Nanobody substitutions against a Polyangium PLAT/LH2 domain

The target was a PLAT/LH2 domain-containing protein from an unclassified Polyangium.

Target sequence, possibly a single domain: MARDYLISARTCSVEDADNDDSYIYLTINGSTGRLNNHHLHSPSRDDFETGATDVYRINAPNLGTIRNMIVRISGNDGWCFEWIKVTDVATGANWRVTYNAFIDGDSEWPPIVYCPLEGRHEGVCSAQ

Starting nanobody (both chains numbered sequentially): QVQLVESGGGLVQPGGSLRLSCAASRSVSDFFYSGWYRQAPGKERESVASHFIGGSIKYADSVKGRFTISRDNAKNTVYLQMNSLKPEDTAVYYCTTLLSGEADFSWGQGTQVTVSS

The two are predicted to dock like this:
């Protein structure tokens, strides 16, 4: 059964933190379902501005308890994010993962960030 | 942060009606999300009605056709009209909001609704 989830993402407040020319994809692995490579995008060009929090409404299968998240970037620009939070609207339950670093498809940073939660509601991400 | 004050709860017989109000300290037009949750003793909190930015409205299956969420922008108030009430609707009802650009829901203190003969 489909559920509404709210995804909140906080862009870092440092120089060049914003993402202007790349695609950000989120995978969420839950105990009962999965959101696979969802493109985080609004119809606006204001996504991921430095120091901003962006909120997205998505429909997904019931994910149950969130086990981990994977953030992937594709394109020529980077993105520095502080955290991503997922809220299950049906229950109000939420999970937050923290990175505080750049993700980039360039040679300086890996294009994939892994964020385990392992049964907790807060987790710390690492580059892959 | 948004301050939210619920009112309109009480004791009502099965088949009766109540209208819950949620007065907000910010314009309701600034909300990415606003809605009503309920929690009965020993049960998980559940969403009963949701109003998303852009005007989309969703209801829990258990209340569809009986409950209606609405808002009055001039009064900065969100409403829940509850008709054909059943004993299983007995719960504390909470108003909640999420401002655009924020990560955390704001919650009211809740108002008790009791449906009993």
């Amino acid at each position: 059964m489909a559920r509404d989830y709210l995804i909140s993402a906080r862009t870092c407040s440092v120089e060049d933190a914003d993402n202007d020319d790349s695609y950000i994809y989120l995978t969420i692995n839950g105990s009962t379902g999965r959101l696979n490579n969802h493109h985080l995008h609004s119809p606006s060009r204001d996504d991921f501005e430095t120091g901003a929090t962006d909120v997205y409404r998505i429909n997904a299968p019931n994910l149950g308890t969130i086990r981990n998240m994977i953030v992937r970037i594709s394109g020529n620009d980077g993105w520095c994010f502080e955290w991503i939070k997922v809220t299950d609207v049906a229950t109000g339950a939420n999970w937050r993962v923290t990175y505080n670093a750049f993700i980039d498809g360039d040679s300086e940073w890996p294009p994939i960030v892994y964020c385990p939660l392992e049964g907790r509601h807060e987790g710390v991400c690492s580059a892959q | 942060q948004v301050q939210l004050v619920e009112s309109g709860g009480g004791l009502v017989q099965p088949g009766g009606s109540l209208r819950l109000s949620c007065a907000a300290s910010r314009s309701v037009s600034d909300f990415f999300y606003s809605g009503w949750y309920r929690q009965a003793p020993g049960k998980e909190r559940e969403s009963v009605a949701s109003h998303f930015i852009g005007g989309s409205i969703k209801y829990a299956d258990s209340v569809k056709g009986r409950f209606t969420i609405s808002r009055d922008n001039a009064k900065n108030t969100v409403y829940l009209q509850m008709n054909s009430l059943k004993p299983e609707d007995t719960a504390v009802y909470y108003c909640t909001t999420l401002l655009s650009g924020e990560a955390d829901f704001s919650w009211g203190q809740g108002t008790q609704v009791t449906v009993s003969s």

None of these binders was made or assayed, so all structures and binding effects are predictions.

Step 1. F52G + F105Y changed two aromatic residues of the starting binder. Phe52 in CDR2 had packed against the target's Asp4, Leu6, Arg57 and Val89, and Phe105 in CDR3 against its Leu6 and Thr87. Predicted binding was greatly reduced, and the starting design remained the incumbent. The variant had no reliable pose. Losing the broad ring at 52 was a plausible cause, although the added hydroxyl at 105 may have contributed.

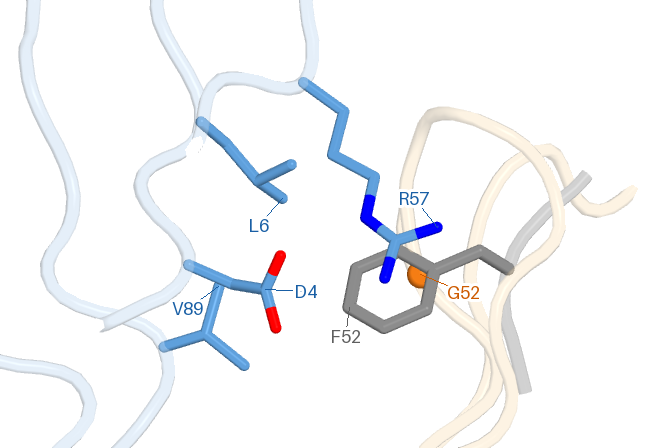
F52G near target Asp4, Leu6, Arg57 and Val89, overlaid on the earlier pose, with the old side chain gray, the new residue orange and target residues blue. The close-ups each come from a single predicted structure, whose polar contacts are dashed; some don't hold up in repeat predictions, and the text doesn't count them.

Step 2. L98F + E102G fell in CDR3, where Leu98 had rested on target Val55 and Glu102 had only grazed target Ser8, Thr53 and Val55. The pair ranked better and became the incumbent. Phe98 reached Leu6 as well as Val55, while the Gly102 backbone hydrogen-bonded to Ser8. The ring probably covered more hydrophobic surface, and glycine may have let the loop settle closer, but their contributions were not separated.

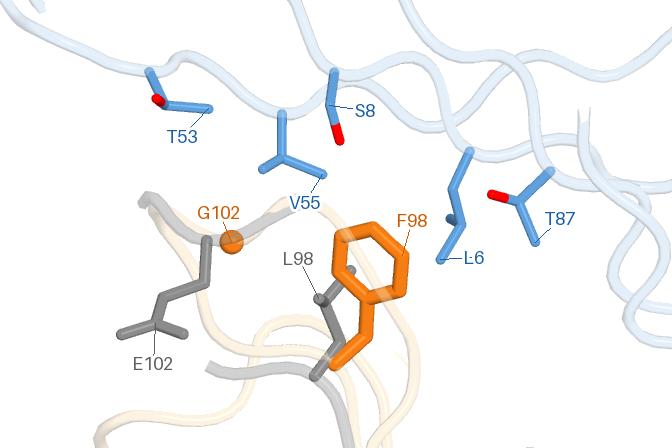
L98F + E102G with target Leu6, Ser8, Thr53, Val55 and Thr87.

Step 3. Y33T + F105Y replaced Tyr33 in CDR1, which had leaned on target Val89, and Phe105, which by then met target Leu6, Thr87 and Gly92. The combination was predicted to diminish binding sharply and was dropped. No dependable pose emerged. Tyr105 was shared with step 1, suggesting a poorly accommodated hydroxyl, though threonine could also have been too small or polar at 33.

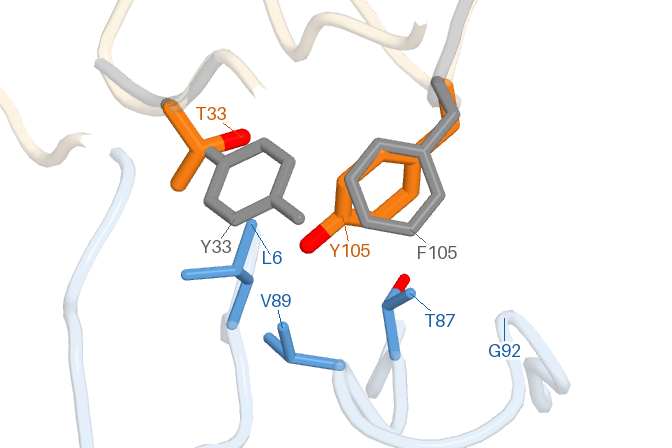
Y33T + F105Y overlaid on the earlier pose, with target Leu6, Thr87, Val89 and Gly92.

Step 4. Y33L alone exchanged the tyrosine lying against target Val89 for an aliphatic residue. Predicted binding improved, and Leu33 was carried forward. It kept the Val89 contact, while binder Phe105 lost its contact with target Leu6. The contacts did not explain the gain, but this position evidently needed neither a ring nor a hydroxyl.

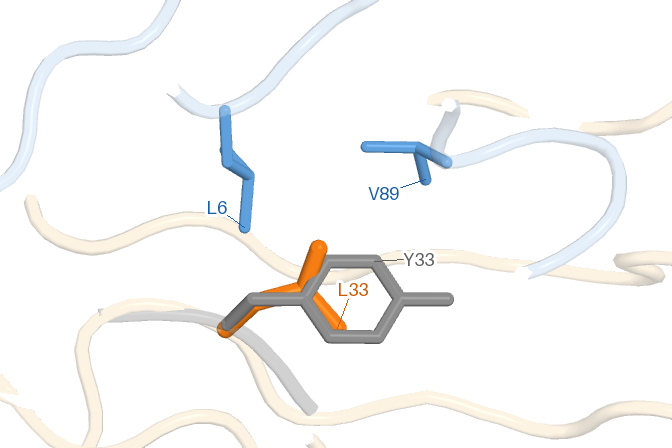
Y33L beside target Leu6 and Val89.

Step 5. S56D + S100I + F105L spanned CDR2 and CDR3. Ser56 had hydrogen-bonded to target Arg57, Ser100 had brushed target Val55, and Phe105 had packed on target Thr87. The variant ranked better and took over as incumbent. Asp56 packed against Arg57 and formed a salt bridge with it, Leu105 met Thr87 and Gly92, and Ile100 made no lasting contact. Elsewhere, binder Leu33 reached target Leu6 and framework Tyr37 and Arg45 engaged target Thr91, while binder Ala103 lost a backbone hydrogen bond to target Lys85. The new charge pair offered a likely explanation, though no substitution was isolated.

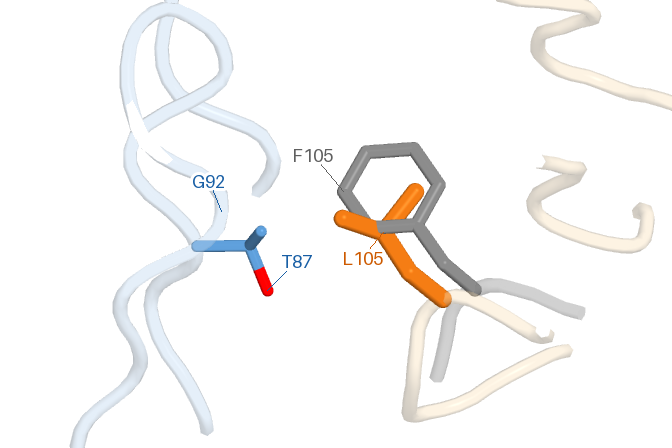
F105L with target Thr87 and Gly92.

Step 6. F52I + D56G + G101R altered Phe52, which had covered target Asp4, Arg57 and Val89; Asp56, the partner of Arg57; and Gly101, which had skimmed target Thr53 and Val55. Predicted binding fell steeply, so the incumbent stood. Ile52 retained only Arg57, neither Gly56 nor Arg101 held a stable contact, and binder Gly102 lost its bond to target Ser8. Removing the ring and the salt bridge together probably undermined the CDR2 side of the interface.

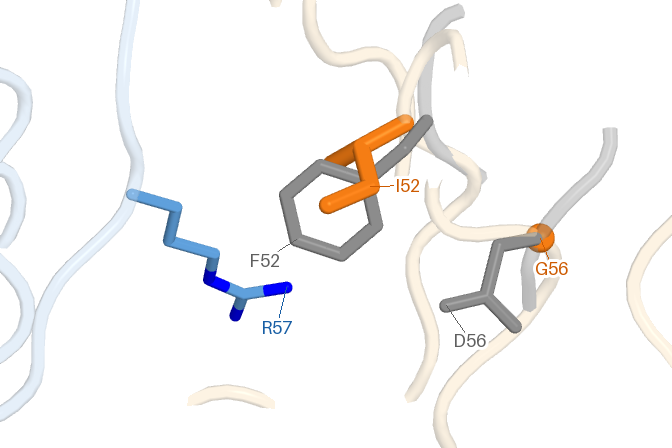
F52I + D56G near target Arg57, with the old binder overlaid on the new pose.

Step 7. F52L was the sole substitution, replacing the ring that lay across target Asp4, Arg57 and Val89. It ranked far worse and was discarded. Leu52 touched only Arg57, and binder Tyr37 no longer packed on target Thr91. Hydrophobicity alone thus seemed insufficient here: a broad, flat ring could apparently span residues that a branched chain could not.

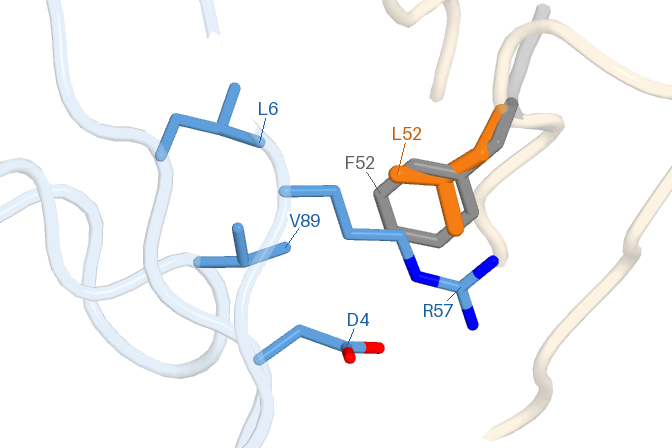
F52L among target Asp4, Leu6, Arg57 and Val89.

Step 8. F52L + F98W + G101R changed Phe52, on target Asp4, Arg57 and Val89; Phe98, on target Leu6 and Val55; and Gly101, at the fringe of target Thr53 and Val55. The three were predicted to diminish binding severely, and none was kept. The variant could not be placed with confidence. Because F52L had been costly alone, little could be concluded about Trp98 or Arg101.

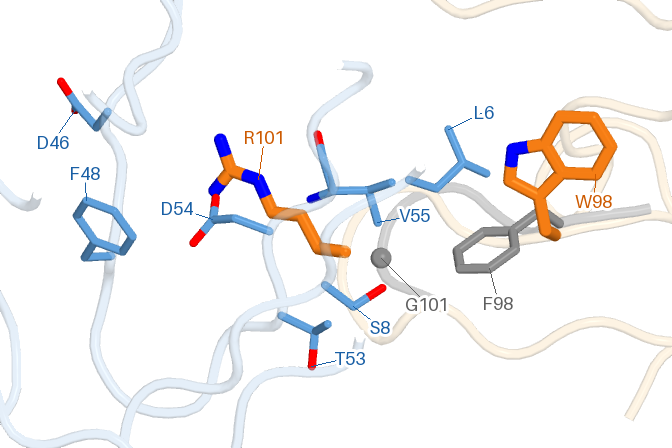
F98W + G101R overlaid on the earlier pose, near target Leu6, Ser8, Thr53 and Val55.

Step 9. A103Y enlarged a CDR3 alanine that had sat against target Trp83. Predicted binding was reduced, and alanine stayed. Tyr103 packed on Trp83, Lys85 and Arg96 and made a backbone hydrogen bond to Lys85, but neighboring binder Asp104 lost its packing on that lysine. The bulky ring may have shifted the loop at a cost that outweighed its extra contacts.

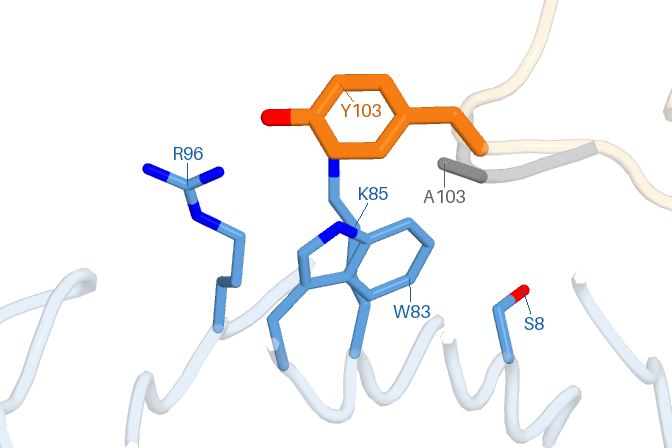
A103Y with target Ser8, Trp83, Lys85 and Arg96.

Step 10. D56W + F98Y replaced Asp56, salt-bridged to target Arg57, and Phe98, seated on target Leu6 and Val55. The pair ranked far worse than the incumbent and was set aside. Trp56 still packed on Arg57 but could not pair with its charge. Tyr98 kept both hydrophobic contacts and added a hydrogen bond to target Ser8, while binder Tyr37 and Asp104 lost packing on target Thr91 and Lys85, respectively. The missing salt bridge was one suspect, though the effect of Tyr98 remained unresolved.

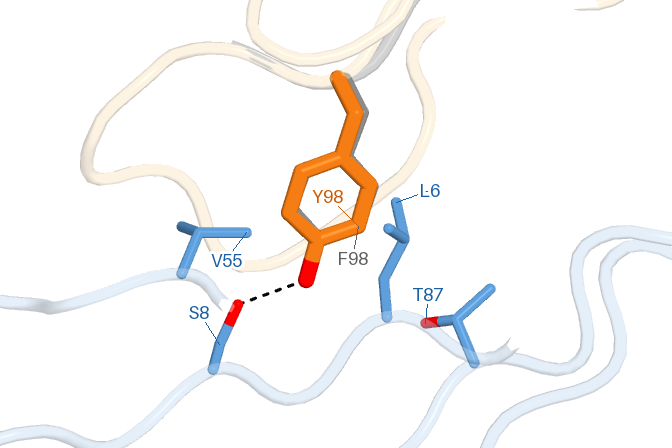
F98Y beside target Leu6, Ser8, Val55 and Thr87.

Step 11. A103G + D104L removed the methyl group touching target Trp83 and the aspartate that had packed and salt-bridged with target Lys85. A large reduction in binding was predicted, leaving the incumbent in place. No trustworthy pose was obtained. Leucine could not complement the lysine's charge, and another glycine may have made CDR3 too flexible.

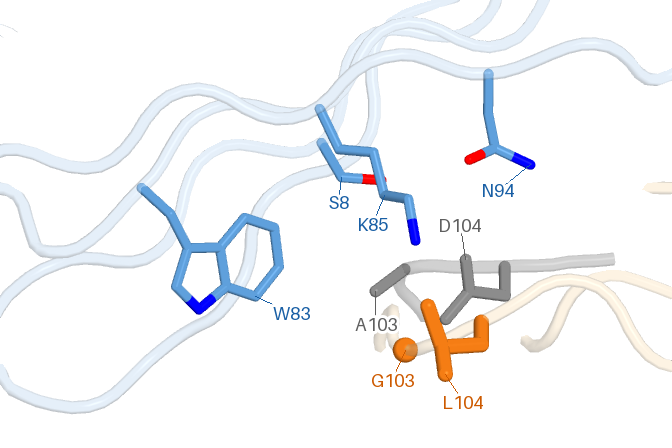
A103G + D104L overlaid on the earlier pose, with target Ser8, Trp83, Lys85 and Asn94.

Step 12. G102N + L105T changed Gly102, whose backbone had bonded to target Ser8, and Leu105, which had lain on target Thr87 and Gly92. This variant ranked much worse and was not retained. Asn102 merely grazed target Thr53 and Trp83, and Thr105 scarcely reached target Lys85. Binder Ala103 gained a backbone bond to Lys85, but Asp104 lost its salt bridge, suggesting that CDR3 had slipped out of position.

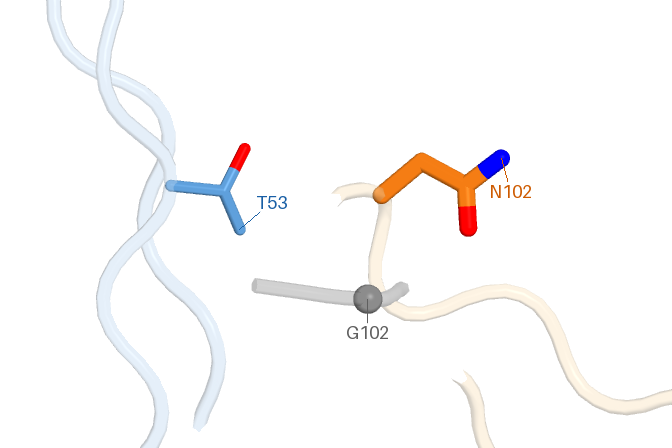
G102N near target Thr53.

Step 13. L33F + G102A + L105F enlarged Leu33, on target Leu6; Gly102, bonded to target Ser8; and Leu105, on target Thr87 and Gly92. Predicted binding was markedly reduced, and the incumbent was kept. Both phenylalanines preserved their predecessors' contacts, but Ala102 had no persistent partner, and binder Phe52 came away from target Asp4. Since earlier incumbents had carried Phe105, the lost Ser8 bond or crowding at 33 seemed likelier causes.

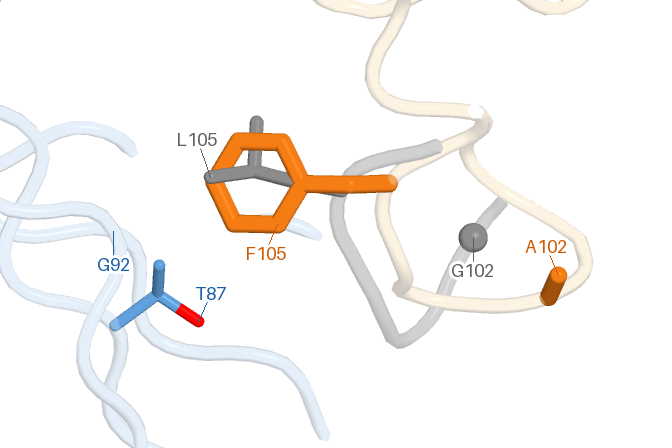
G102A + L105F, with target Thr87 and Gly92.

Step 14. F32M + G101R replaced CDR1 Phe32, which had spread over target Leu6, Val55, Tyr56 and Arg57, and Gly101, which had lightly touched target Thr53 and Val55. Together they were predicted to diminish binding strongly and were rejected. Met32 kept all but Tyr56. Arg101 made a backbone hydrogen bond to Thr53, while binder Gly102 lost its bond to target Ser8. Weaker coverage at 32, a rearranged CDR3 or both could have been responsible.

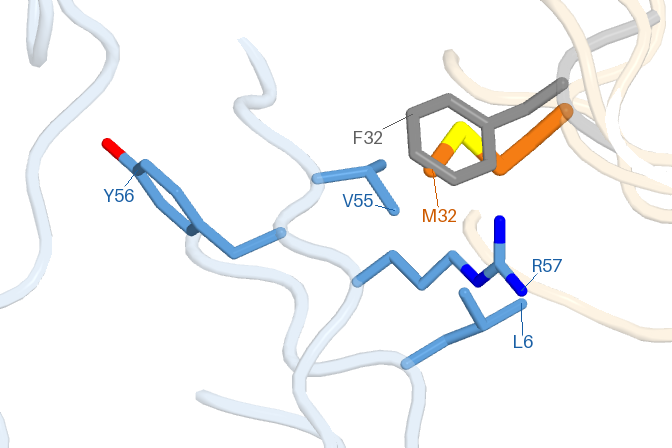
F32M against target Leu6, Val55, Tyr56 and Arg57.

Step 15. F32I + G102R + D104S altered Phe32, on target Leu6, Val55, Tyr56 and Arg57; Gly102, bonded to target Ser8; and Asp104, paired with target Lys85. The incumbent held, as the variant ranked far worse. Ile32 retained only Leu6 and Val55, the Arg102 backbone bonded to Lys85 instead of Ser8, and Ser104 hardly touched the lysine. The new bond apparently could not offset the lost packing and charge pairing.

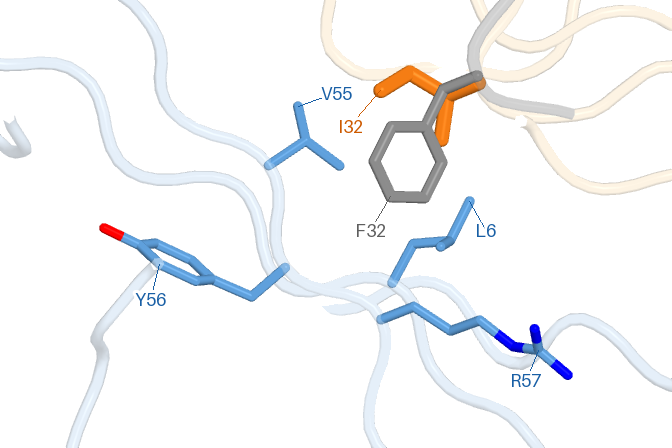
F32I against target Leu6, Val55, Tyr56 and Arg57.

Step 16. F98D + L99F + G102V changed Phe98, on target Leu6 and Val55; Leu99, in slight contact with Val55; and Gly102, bonded to target Ser8. Predicted binding dropped substantially, and the substitutions were not adopted. Asp98 formed a salt bridge with target Lys85, the Val102 backbone bonded to the same lysine, and Phe99 found no consistent partner. Binder Phe32 lost target Leu6 and Arg57. The binder had probably shifted, trading hydrophobic coverage for less useful polar contacts.

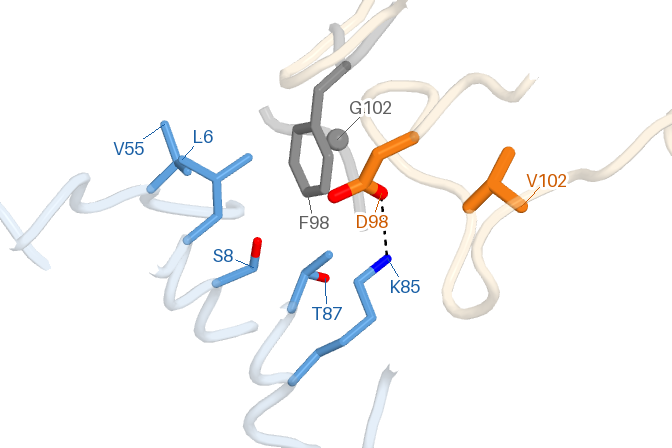
F98D + G102V with target Leu6, Ser8, Val55, Lys85 and Thr87.

The best design was the incumbent from step 5, carrying Y33L + S56D + L98F + S100I + E102G + F105L. It ranked far better than the start, with a confidently predicted interface.

Final sequence: QVQLVESGGGLVQPGGSLRLSCAASRSVSDFFLSGWYRQAPGKERESVASHFIGGDIKYADSVKGRFTISRDNAKNTVYLQMNSLKPEDTAVYYCTTFLIGGADLSWGQGTQVTVSS

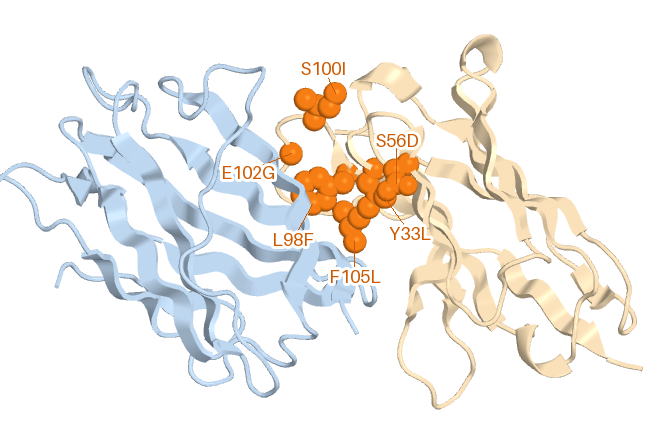
The final complex, with the target pale blue, the binder pale orange and side chains differing from the start as orange spheres.

The predictions favored hydrophobic coverage of the target's exposed strands around Leu6 and Val55, supplied by binder Phe32, Leu33 and Phe98. Binder Phe52, spanning target Asp4, Arg57 and Val89, was the clearest requirement, with leucine a poor replacement even alone. Binder Leu105 covered target Thr87 and Gly92, while the unvaried framework residues Tyr37, Arg45 and Ser47 hydrogen-bonded to the backbone of the target's Val89–Thr91 loop.

Around that core, the favored design placed binder Asp56 and Asp104 opposite target Arg57 and Lys85, and kept CDR3 compact, with Gly102 bonding to target Ser8 and Ala103 against target Trp83. The predictions disfavored a smaller residue at 52 and tyrosine at 103. Less certainly, because the substitutions came in combinations, they argued against losing the ring at 32, either aspartate or the glycines at 101 and 102, and against aspartate at 98 or hydroxyl-bearing side chains at 105. Added contacts were of little predicted value when existing ones were displaced.